# Reading the face of bS6: what does this surface ask of a minibinder?

The target, small ribosomal subunit protein bS6 from the Bacteroidota/Chlorobiota group: MLSKKFYESYVIFDGNLDDSAIEDLIKKYESLFSKNEIDVVNIVRIGRKRLAYEIKRKVNGFYVCFEINSPPGLITKLERAYILDENILRYLTIFVSAKTLAEKDEHFKHKAIMQAKFEDTKAKELKEELEKSAELEKTADNENNESESSKEKAL

The starting minibinder, 88 residues: MSAEEQEARETRAYARFLVEELERGKEKYEENPSDVRRLRELYEEAARLAGVEPDEELIENVDKSPEAARALLDNLIAMLRAFLAANQ

This is the structural model for those sequences.
């Protein structure tokens, strides 16, 4: 019924739990999202960090961010589930506007383009050096399709 | 998603949550001086994450008074917020 919006749902699990228990918890919440028609876009496993200060007598946490598309009305229910889970030390849910998402998407596209150009330039330089050395006896690994696709000078 | 993109997402996510932890826990540092060592460590870590030079005077003084600890904490929060603004 309601339109979905994008949220960053941060959770700190008890860091004393082993990796298997952490993964079971992550799967538990993936299942909860699925049952409630909350789309999981990505799961950022930040990992184990020492807490900035003690929370519930714990000093270590496992930080996760669930990137989700959810109806806004379900966020309260999700946070209630977090509150009731004794394995969750802290949570934070942040709404991310469509404008912010568009800016992030353009940023990643630009970075990918710049990195591809850099790698293409490096490949051309390597190929030229090998050709000047004559008797190019290096393995095909370095001269393969990338070298062929980068015959034009990169800027 | 590339490994570099994944690491950047992890770093930004950590920084965003850390800002909230620090804001939420400001008074805990005043009530529990033993946490000052952790605060210094976080400041140094944040400077590395943000690629900025840490203010050595703040580090030197952090355990000398509550005002000094608050000054470092405020600087840390500002540093993380600037990092987040630059690295959406």
């Amino acid at each position: 019924m309601l339109s979905k919006k994008f949220y960053e749902s941060y959770v700190i699990f008890d860091g004393n739990l082993d990796d298997s228990a952490i993964e079971d918890l992550i799967k538990k919440y993936e299942s909860l999202f699925s049952k409630n028609e909350i789309d999981v876009v990505n799961i950022v496993r930040i990992g184990r960090k020492r807490l900035a200060y003690e929370i519930k007598r714990k000093v270590n946490g496992f930080y996760v961010c669930f990137e989700i598309n959810s109806p806004p009305g379900l966020i309260t229910k999700l946070e209630r589930a977090y509150i009731l889970d004794e394995n969750i030390l802290r949570y934070l849910t942040i709404f991310v506007s469509a404008k912010t998402l568009a800016e992030k998407d353009e940023h990643f596209k630009h970075k990918a383009i710049m990195q591809a150009k850099f790698e293409d330039t490096k490949a051309k330089e390597l190929k030229e050096e090998l050709e000047k050395s004559a008797e190019l006896e290096k393995t095909a690994d370095n001269e393969n399709n990338e070298s062929e696709s980068s015959k034009e000078k990169a800027l | 998603m590339s490994a570099e993109e994944q690491e950047a997402r992890e770093t930004r996510a950590y920084a965003r949550f850390l800002v909230e932890e620090l804001e939420r826990g400001k008074e805990k540092y005043e009530e529990n001086p033993s946490d000052v060592r952790r605060l210094r460590e976080l400041y140094e870590e944040a400077a590395r994450l943000a690629g900025v030079e840490p203010d050595e005077e703040l580090i030197e003084n952090v355990d000398k008074s509550p005002e000094a600890a608050r000054a470092l904490l405020d600087n840390l929060i500002a540093m993380l917020r600037a990092f987040l603004a630059a690295n959406q």

bS6 is a protein of the small subunit of the bacterial ribosome. The site is mostly a sheet. Its strands offer nonpolar and aromatic side chains (Y10, I12, V44, I46, Y63, L92, I94) among charged ones (E8, K49, R50, E67, R90). Beside them lies a loop, L51 to E54, and at another edge a helix carrying K104 and F108.

How does the starting binder meet this? Mostly with its long first helix. There F17 lies against Y10, I12, Y63, R90 and L92, Y14 covers I46, K49 and Y63, and R9 and R16 form salt bridges with E67 and E8. The second helix adds R38, E41 and L42 near R50 and the loop. Helices 3 and 4 make no listed contact with the target.

Structures and outcomes alike are computed, not measured: each effect reported here rests on an interface score from a structure prediction model. The template is the best design so far, and each trial is compared with it.

## 1. D35E

What does one extra carbon do for an acid near the loop? The mutation D35E lengthens a side chain at the start of the binder's helix 2, where D35 only grazes the target's Y53.

The mutant scores above the template, so E35 is carried forward. E35 now rests on Y53, and its side chain hydrogen-bonds to the backbone of E54. The likely reason is reach: glutamate has the same charge as aspartate on a longer arm. That seems to outweigh having the acid of E54 close by.

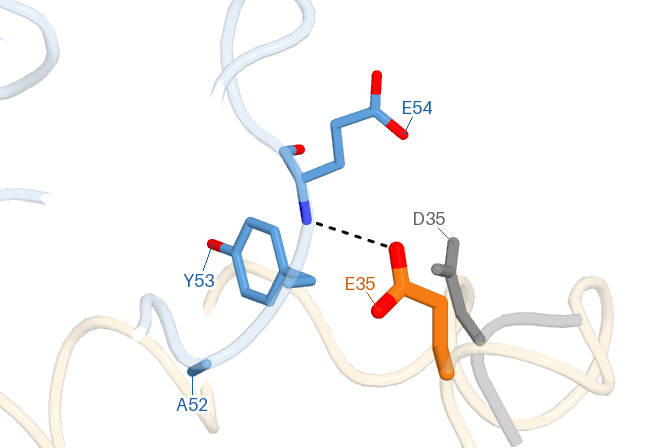
Close-up of D35E, with the old side chain in gray, the new one in orange and the target's A52, Y53 and E54 in blue. Dashes in these pictures mark polar contacts in a single prediction; the discussion ignores those that don't recur across predictions.

## 2. E5R, R12F, K28S and N87A

What happens when four positions change together? In the template, E5 lightly touches the target's F108, K28 lies on Y53, and neither R12 nor N87 holds a steady contact. The first three sit on helix 1, the last on helix 4.

The combination scores far below the template, which stays as it was. F12 does find K104 and F108, and A87 reaches H107, partly through its backbone. But S28 hardly meets Y53, and Y29 loses its contact there too. R5 now sits near K109, another positive charge. Weakened contact at Y53 may contribute, but the four mutations cannot be separated.

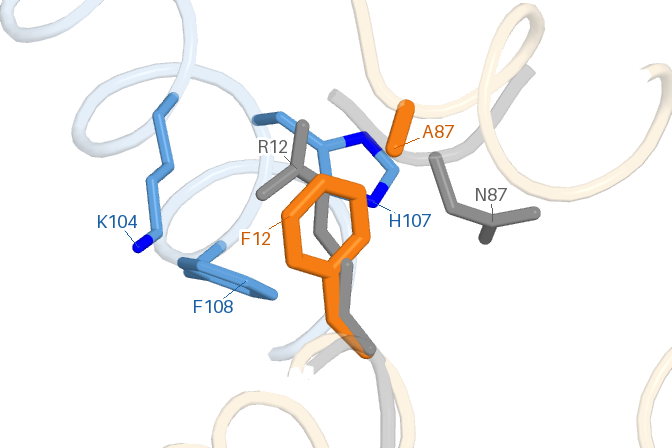
Close-up of R12F and N87A near the target's K104, H107 and F108, with the old binder laid onto the new pose.

## 3. R38G

How much does a single arginine matter on helix 2? R38 lies along the target's R50 and A52, even though R50 carries the same charge. R38G removes the whole side chain.

The mutant scores far below the template, and R38 stays. G38 has no steady contact with the target. The simplest inference is that the arginine's long side chain earns more by covering R50 and A52 than it loses by sitting near a like charge.

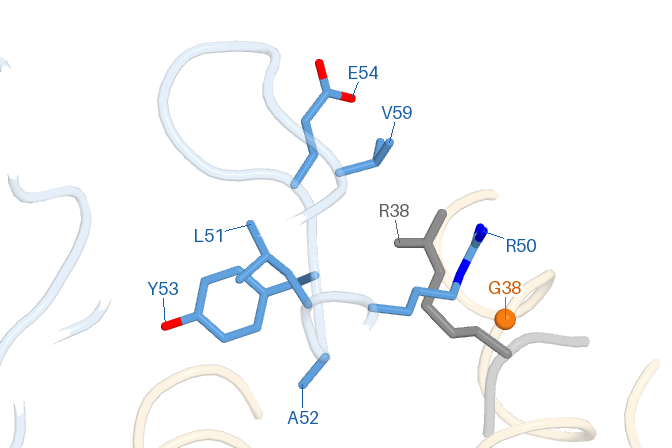
Close-up of R38G beside the target's R50, L51, A52 and Y53.

## 4. F17M

Does the middle of helix 1 need an aromatic ring? F17 touches five target residues: Y10, I12, Y63, R90 and L92. F17M swaps the ring for a flexible, still nonpolar chain.

Here the score falls below the template, though not far below, and F17 stays. Yet M17 keeps all five contacts and adds Y91. Nearby, E21 trades a hydrogen bond to Y53 for one to Y63. The contacts do not explain the drop.

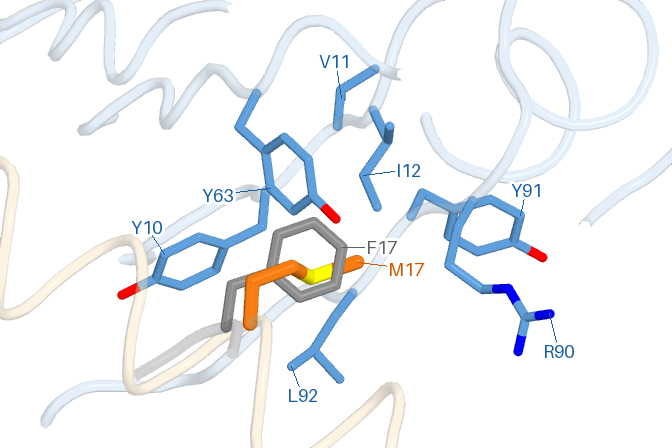
Close-up of F17M among the target's Y10, I12, Y63, R90, Y91 and L92.

## 5. G25M

Is there room for a side chain at G25? This glycine, late in helix 1, has only a light touch on the target's Y53. G25M places a long nonpolar chain there.

Far below the template is where this one scores, and G25 is kept. M25 does gain contact with Y53, but the whole pose shifts: R9 loses its salt bridge with E67, R16 leaves I94, and E21 loses its backbone hydrogen bond to Y53. Probably the added bulk does not fit so close to the loop unless the helix moves.

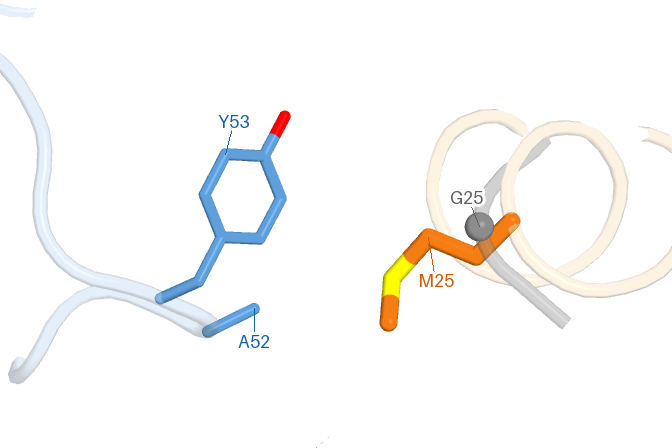
Close-up of G25M near the target's A52 and Y53, with the old binder laid onto the new pose.

## 6. R24K

Are two positively charged residues interchangeable? R24, on helix 1, lies against the target's R90 despite their matching charges. R24K keeps the charge and changes the shape.

The answer is a score far below the template, so R24 remains. K24 only brushes Y53 and R90, while E5 picks up a contact with K111. A likely reading is that lysine keeps the awkward charge beside R90 but loses the broad contact that arginine's flat end group can make.

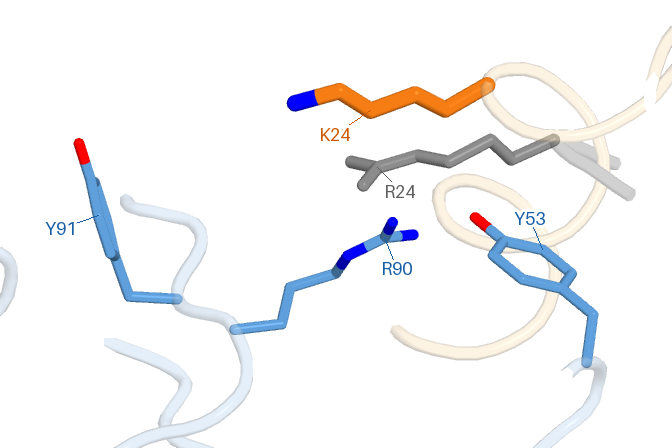
Close-up of R24K beside the target's Y53, R90 and Y91.

## 7. E21L

Would a nonpolar residue serve better than an acid at position 21? E21, on helix 1, lies against the target's R90 and hydrogen-bonds to Y53 through both its side chain and its backbone. E21L keeps a similar size but removes the charge and the polar end.

This mutant scores far below the template, and E21 stays. L21 keeps the backbone hydrogen bond and now rests on Y63, but the side-chain bond to Y53 is gone, and neighboring R24 loses its contact with R90. Leucine cannot hydrogen-bond through its side chain, which probably matters among these polar partners.

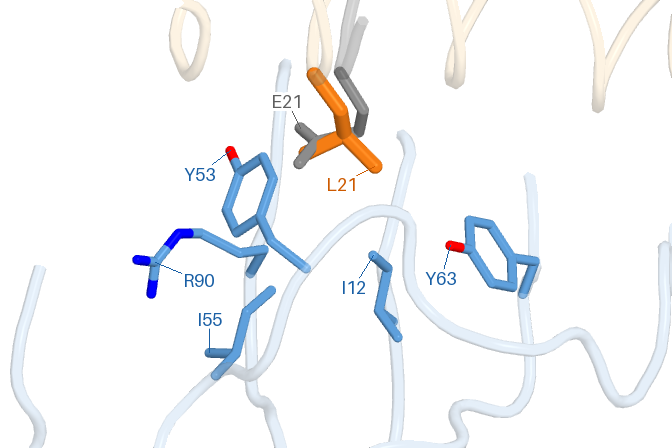
Close-up of E21L with the target's I12, Y53, Y63 and R90.

## 8. Y14L

Can leucine stand in for tyrosine on the sheet? Y14, on helix 1, covers the target's I46, K49 and Y63. Y14L is smaller and has neither ring nor hydroxyl.

It scores below the template, and Y14 stays. L14 still meets I46 and K49 but no longer reaches Y63. Around it, F17 gains V11 and I46 but gives up L92, and E35 loses its hydrogen bond to the backbone of E54. The smaller side chain presumably leaves part of this patch uncovered.

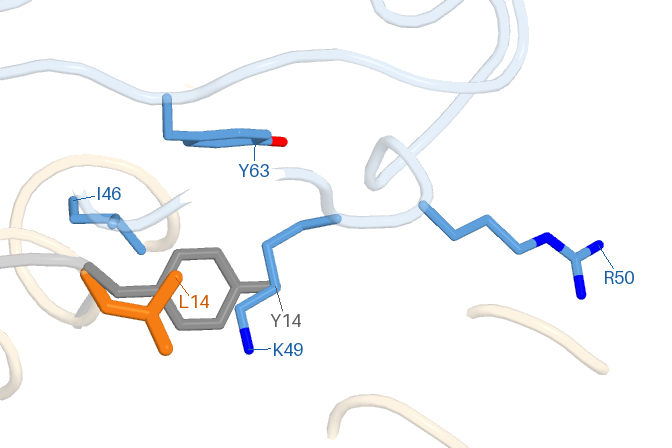
Close-up of Y14L over the target's I46, K49, R50 and Y63.

## 9. L42F

Does a larger nonpolar side chain help on helix 2? L42 rests on the target's A52, at the edge of the loop. L42F puts a ring there.

The mutant scores far below the template, and L42 is kept. F42 holds A52 and adds L51, yet R38 loses its contact with R50, and E21 its backbone hydrogen bond to Y53. The likely trouble is bulk: the ring gains one neighbor while contacts around it are lost.

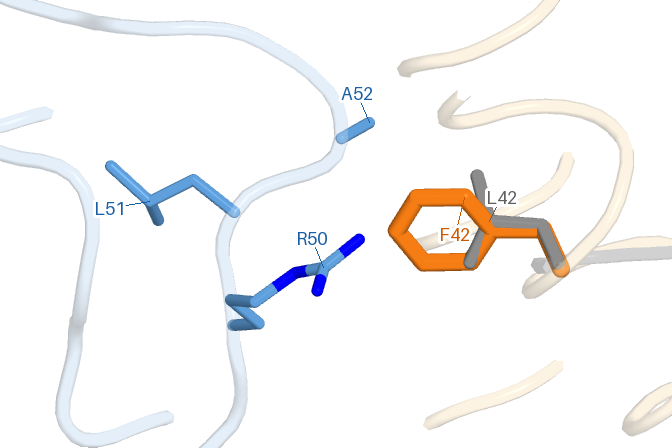
Close-up of L42F near the target's R50, L51 and A52, with the old binder laid onto the new pose.

## 10. L76M

Can a residue that never meets the target still matter? L76 is on helix 4, with no steady target contact. L76M exchanges one nonpolar side chain for another.

The result scores far below the template, so L76 stays. M76 makes no target contact either, but losses appear elsewhere: R16 drops its salt bridge with E8, Y29 its contact with Y53, and E35 its bond to the backbone of E54. Nothing at position 76 itself explains this.

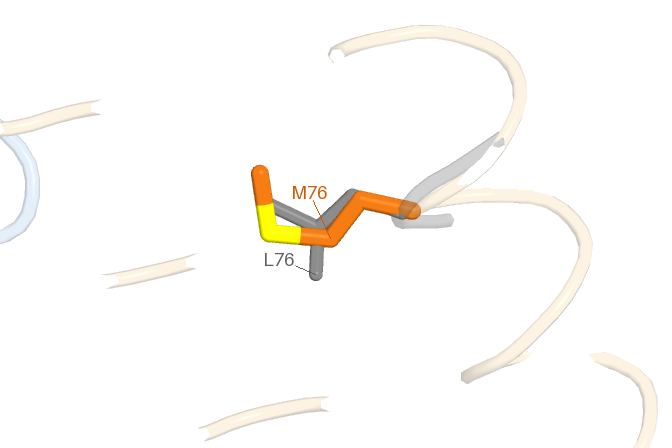
Close-up of L76M on the binder, with no target residue near enough to be drawn.

## 11. R9D, E10D, G25Y and Y29F

What if four positions along helix 1 change at once? R9 forms a salt bridge with the target's E67, E10 lies on V44, and G25 grazes Y53. Y29 rests on Y53 and hydrogen-bonds to the backbone of A52.

The set scores far below the template, which is unchanged. The predicted pose is too uncertain for any new contacts to be read. R9D would face E67 with a like charge, and Y29F lacks the hydroxyl, but the trial cannot say which mutation does the harm.

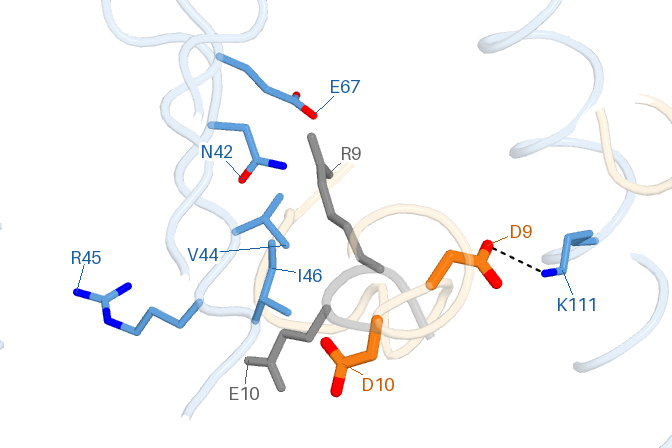
Close-up of R9D and E10D near the target's V44, I46, E67 and K111.

## 12. A86L

And a larger residue near the end of helix 4? A86 has no steady contact with the target, and A86L adds nonpolar bulk.

The mutant scores far below the template, and A86 stays. L86 makes no steady target contact, and no other contact is seen to change. The cause remains open.

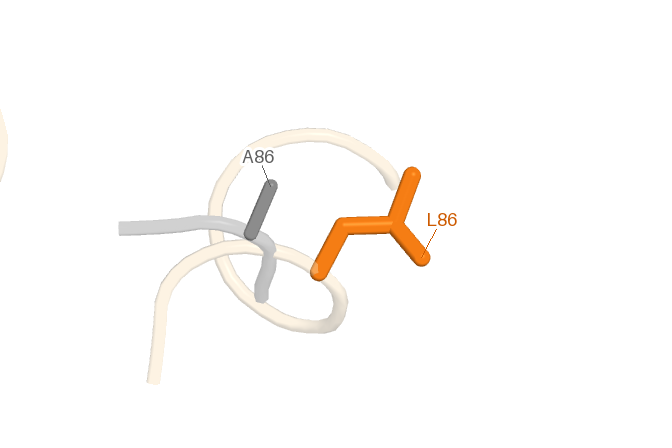
Close-up of A86L on the binder, with no target residue near enough to be drawn.

## 13. E20F

What suits the target's L92 better, a charge or a ring? E20, on helix 1, lies against that leucine. E20F replaces an acid with a nonpolar aromatic.

The mutant scores above the template, and F20 is carried forward. The contact is still with L92, so what changes is its character. A nonpolar ring is a more natural partner for leucine than a charged group, which is the likely reason.

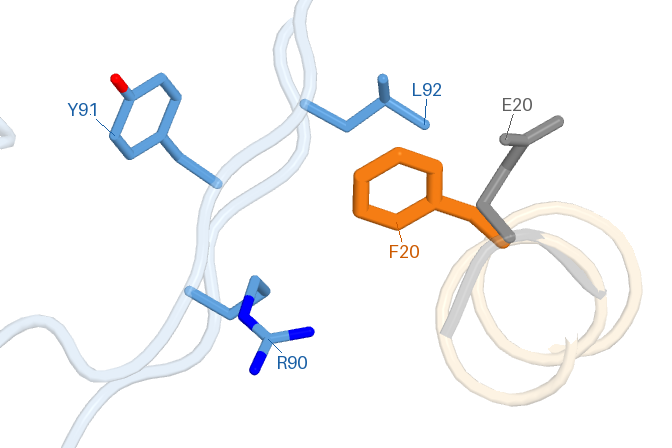
Close-up of E20F beside the target's R90, Y91 and L92, with the old binder laid onto the new pose.

## 14. F17M

Does methionine fare differently at position 17 now that F20 is its neighbor? In this template, F17 touches the target's Y10, V11, I12 and Y63.

F17M scores level with the template, and F17 is kept for now. M17 gives up V11 and gains L92, E21 adds I12, and N87 forms a hydrogen bond with K111. Both side chains are nonpolar, and both seem to suit this patch.

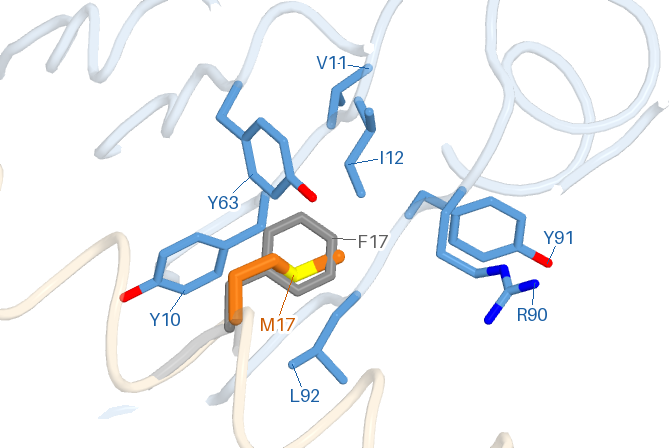
Close-up of F17M among the target's Y10, V11, I12, Y63 and L92.

## 15. I59L

What of helix 3, away from the interface? I59 makes no steady contact with the target, and I59L merely rearranges a nonpolar side chain of the same size.

The score is level with the template, and I59 stays. L59 makes no target contact either, so a quiet result is unsurprising for so mild a change.

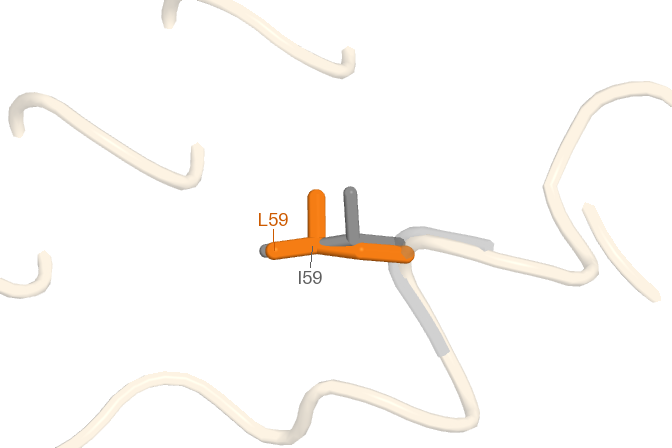
Close-up of I59L, with the old binder laid onto the new pose and no target residue near enough to be drawn.

## 16. F17M, R24Q, E27K and F83W

And if methionine arrives with company? F17 touches the target's Y10, V11, I12 and Y63, and R24 lies against R90. E27, on helix 1, and F83, on helix 4, have no steady target contact.

The four together score above the template, and all are carried forward. M17 now touches Y10, I12, Y63, R90, Y91 and L92. Q24 only brushes Y53 and R90, while K27 and W83 still meet nothing on the target. E21 gains I12 and A52, and G25 gains a backbone hydrogen bond to Y53. Losing a positive charge beside R90 may help, but the gain belongs to the set.

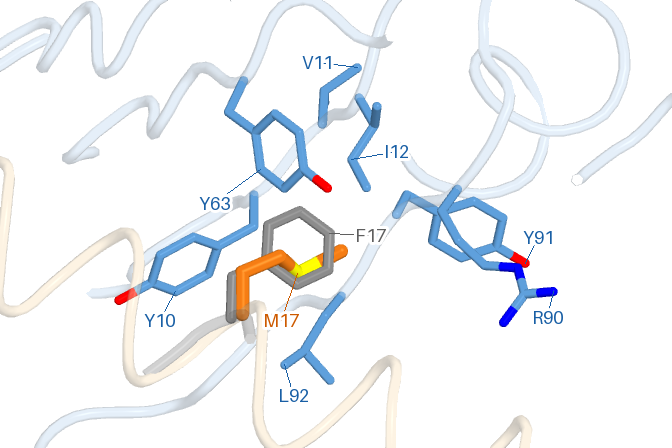
Close-up of F17M among the target's Y10, I12, Y63, R90, Y91 and L92.

## 17. L42W

Could an even larger ring work on helix 2? L42 still rests on the target's A52, and L42W puts the bulkiest natural side chain there.

The mutant scores far below the template, and L42 stays. W42 touches only A52, as leucine did. Q24 gains Y53, but M17 loses Y91, and both E21 and G25 lose their backbone hydrogen bonds to Y53. As with phenylalanine, excess bulk is the likely problem.

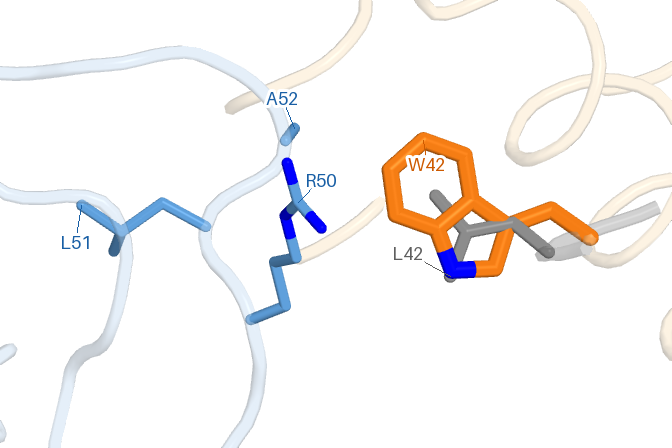
Close-up of L42W near the target's R50, L51 and A52.

## The design that stands at the end

The best design is the template left by trial 16. It carries F17M, E20F, R24Q, E27K, D35E and F83W, and scores far above the starting design: MSAEEQEARETRAYARMLVFELEQGKKKYEENPSEVRRLRELYEEAARLAGVEPDEELIENVDKSPEAARALLDNLIAMLRAWLAANQ

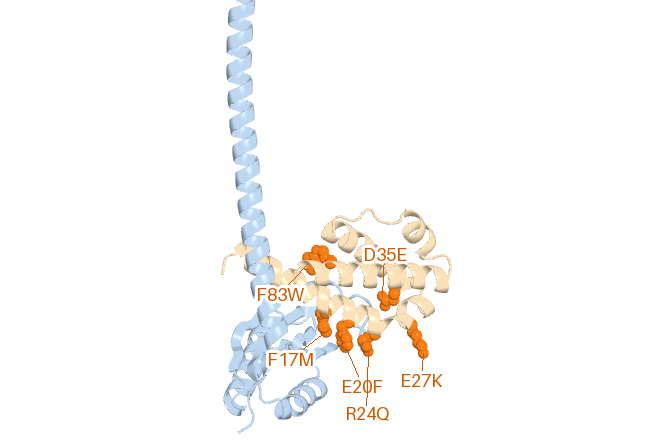
The whole final complex, with the target in pale blue, the binder in pale orange and the side chains that differ from the start as orange spheres.

## What this target wants from a binder

The predictions favor a first helix that lays nonpolar side chains along the sheet. Position 17 wants a nonpolar residue over Y10, I12, Y63 and L92; whether phenylalanine or methionine is better seems to depend on the surroundings. Position 20 favors a ring over an acid against L92, and position 14 favors tyrosine over leucine, across I46, K49 and Y63.

Near the loop, polar reach counts. Position 21 favors glutamate over leucine, position 35 favors glutamate over aspartate, and position 38 needs its arginine rather than glycine. Beside R90, position 24 favors arginine over lysine; glutamine is seen only within a successful set, so its own worth is unknown.

What should be avoided? Bulk where the fit is close: methionine at G25, and phenylalanine or tryptophan at L42. Touching the target more is no guarantee of a better score, as G25M and L42F both show. Nor are positions away from the interface free to vary, since L76M and A86L both score far lower for reasons the contacts leave open. The salt bridge from R9 to E67 and the contacts of K28 and Y29 with Y53 look worth keeping, but those positions were changed only in groups, so that advice is tentative.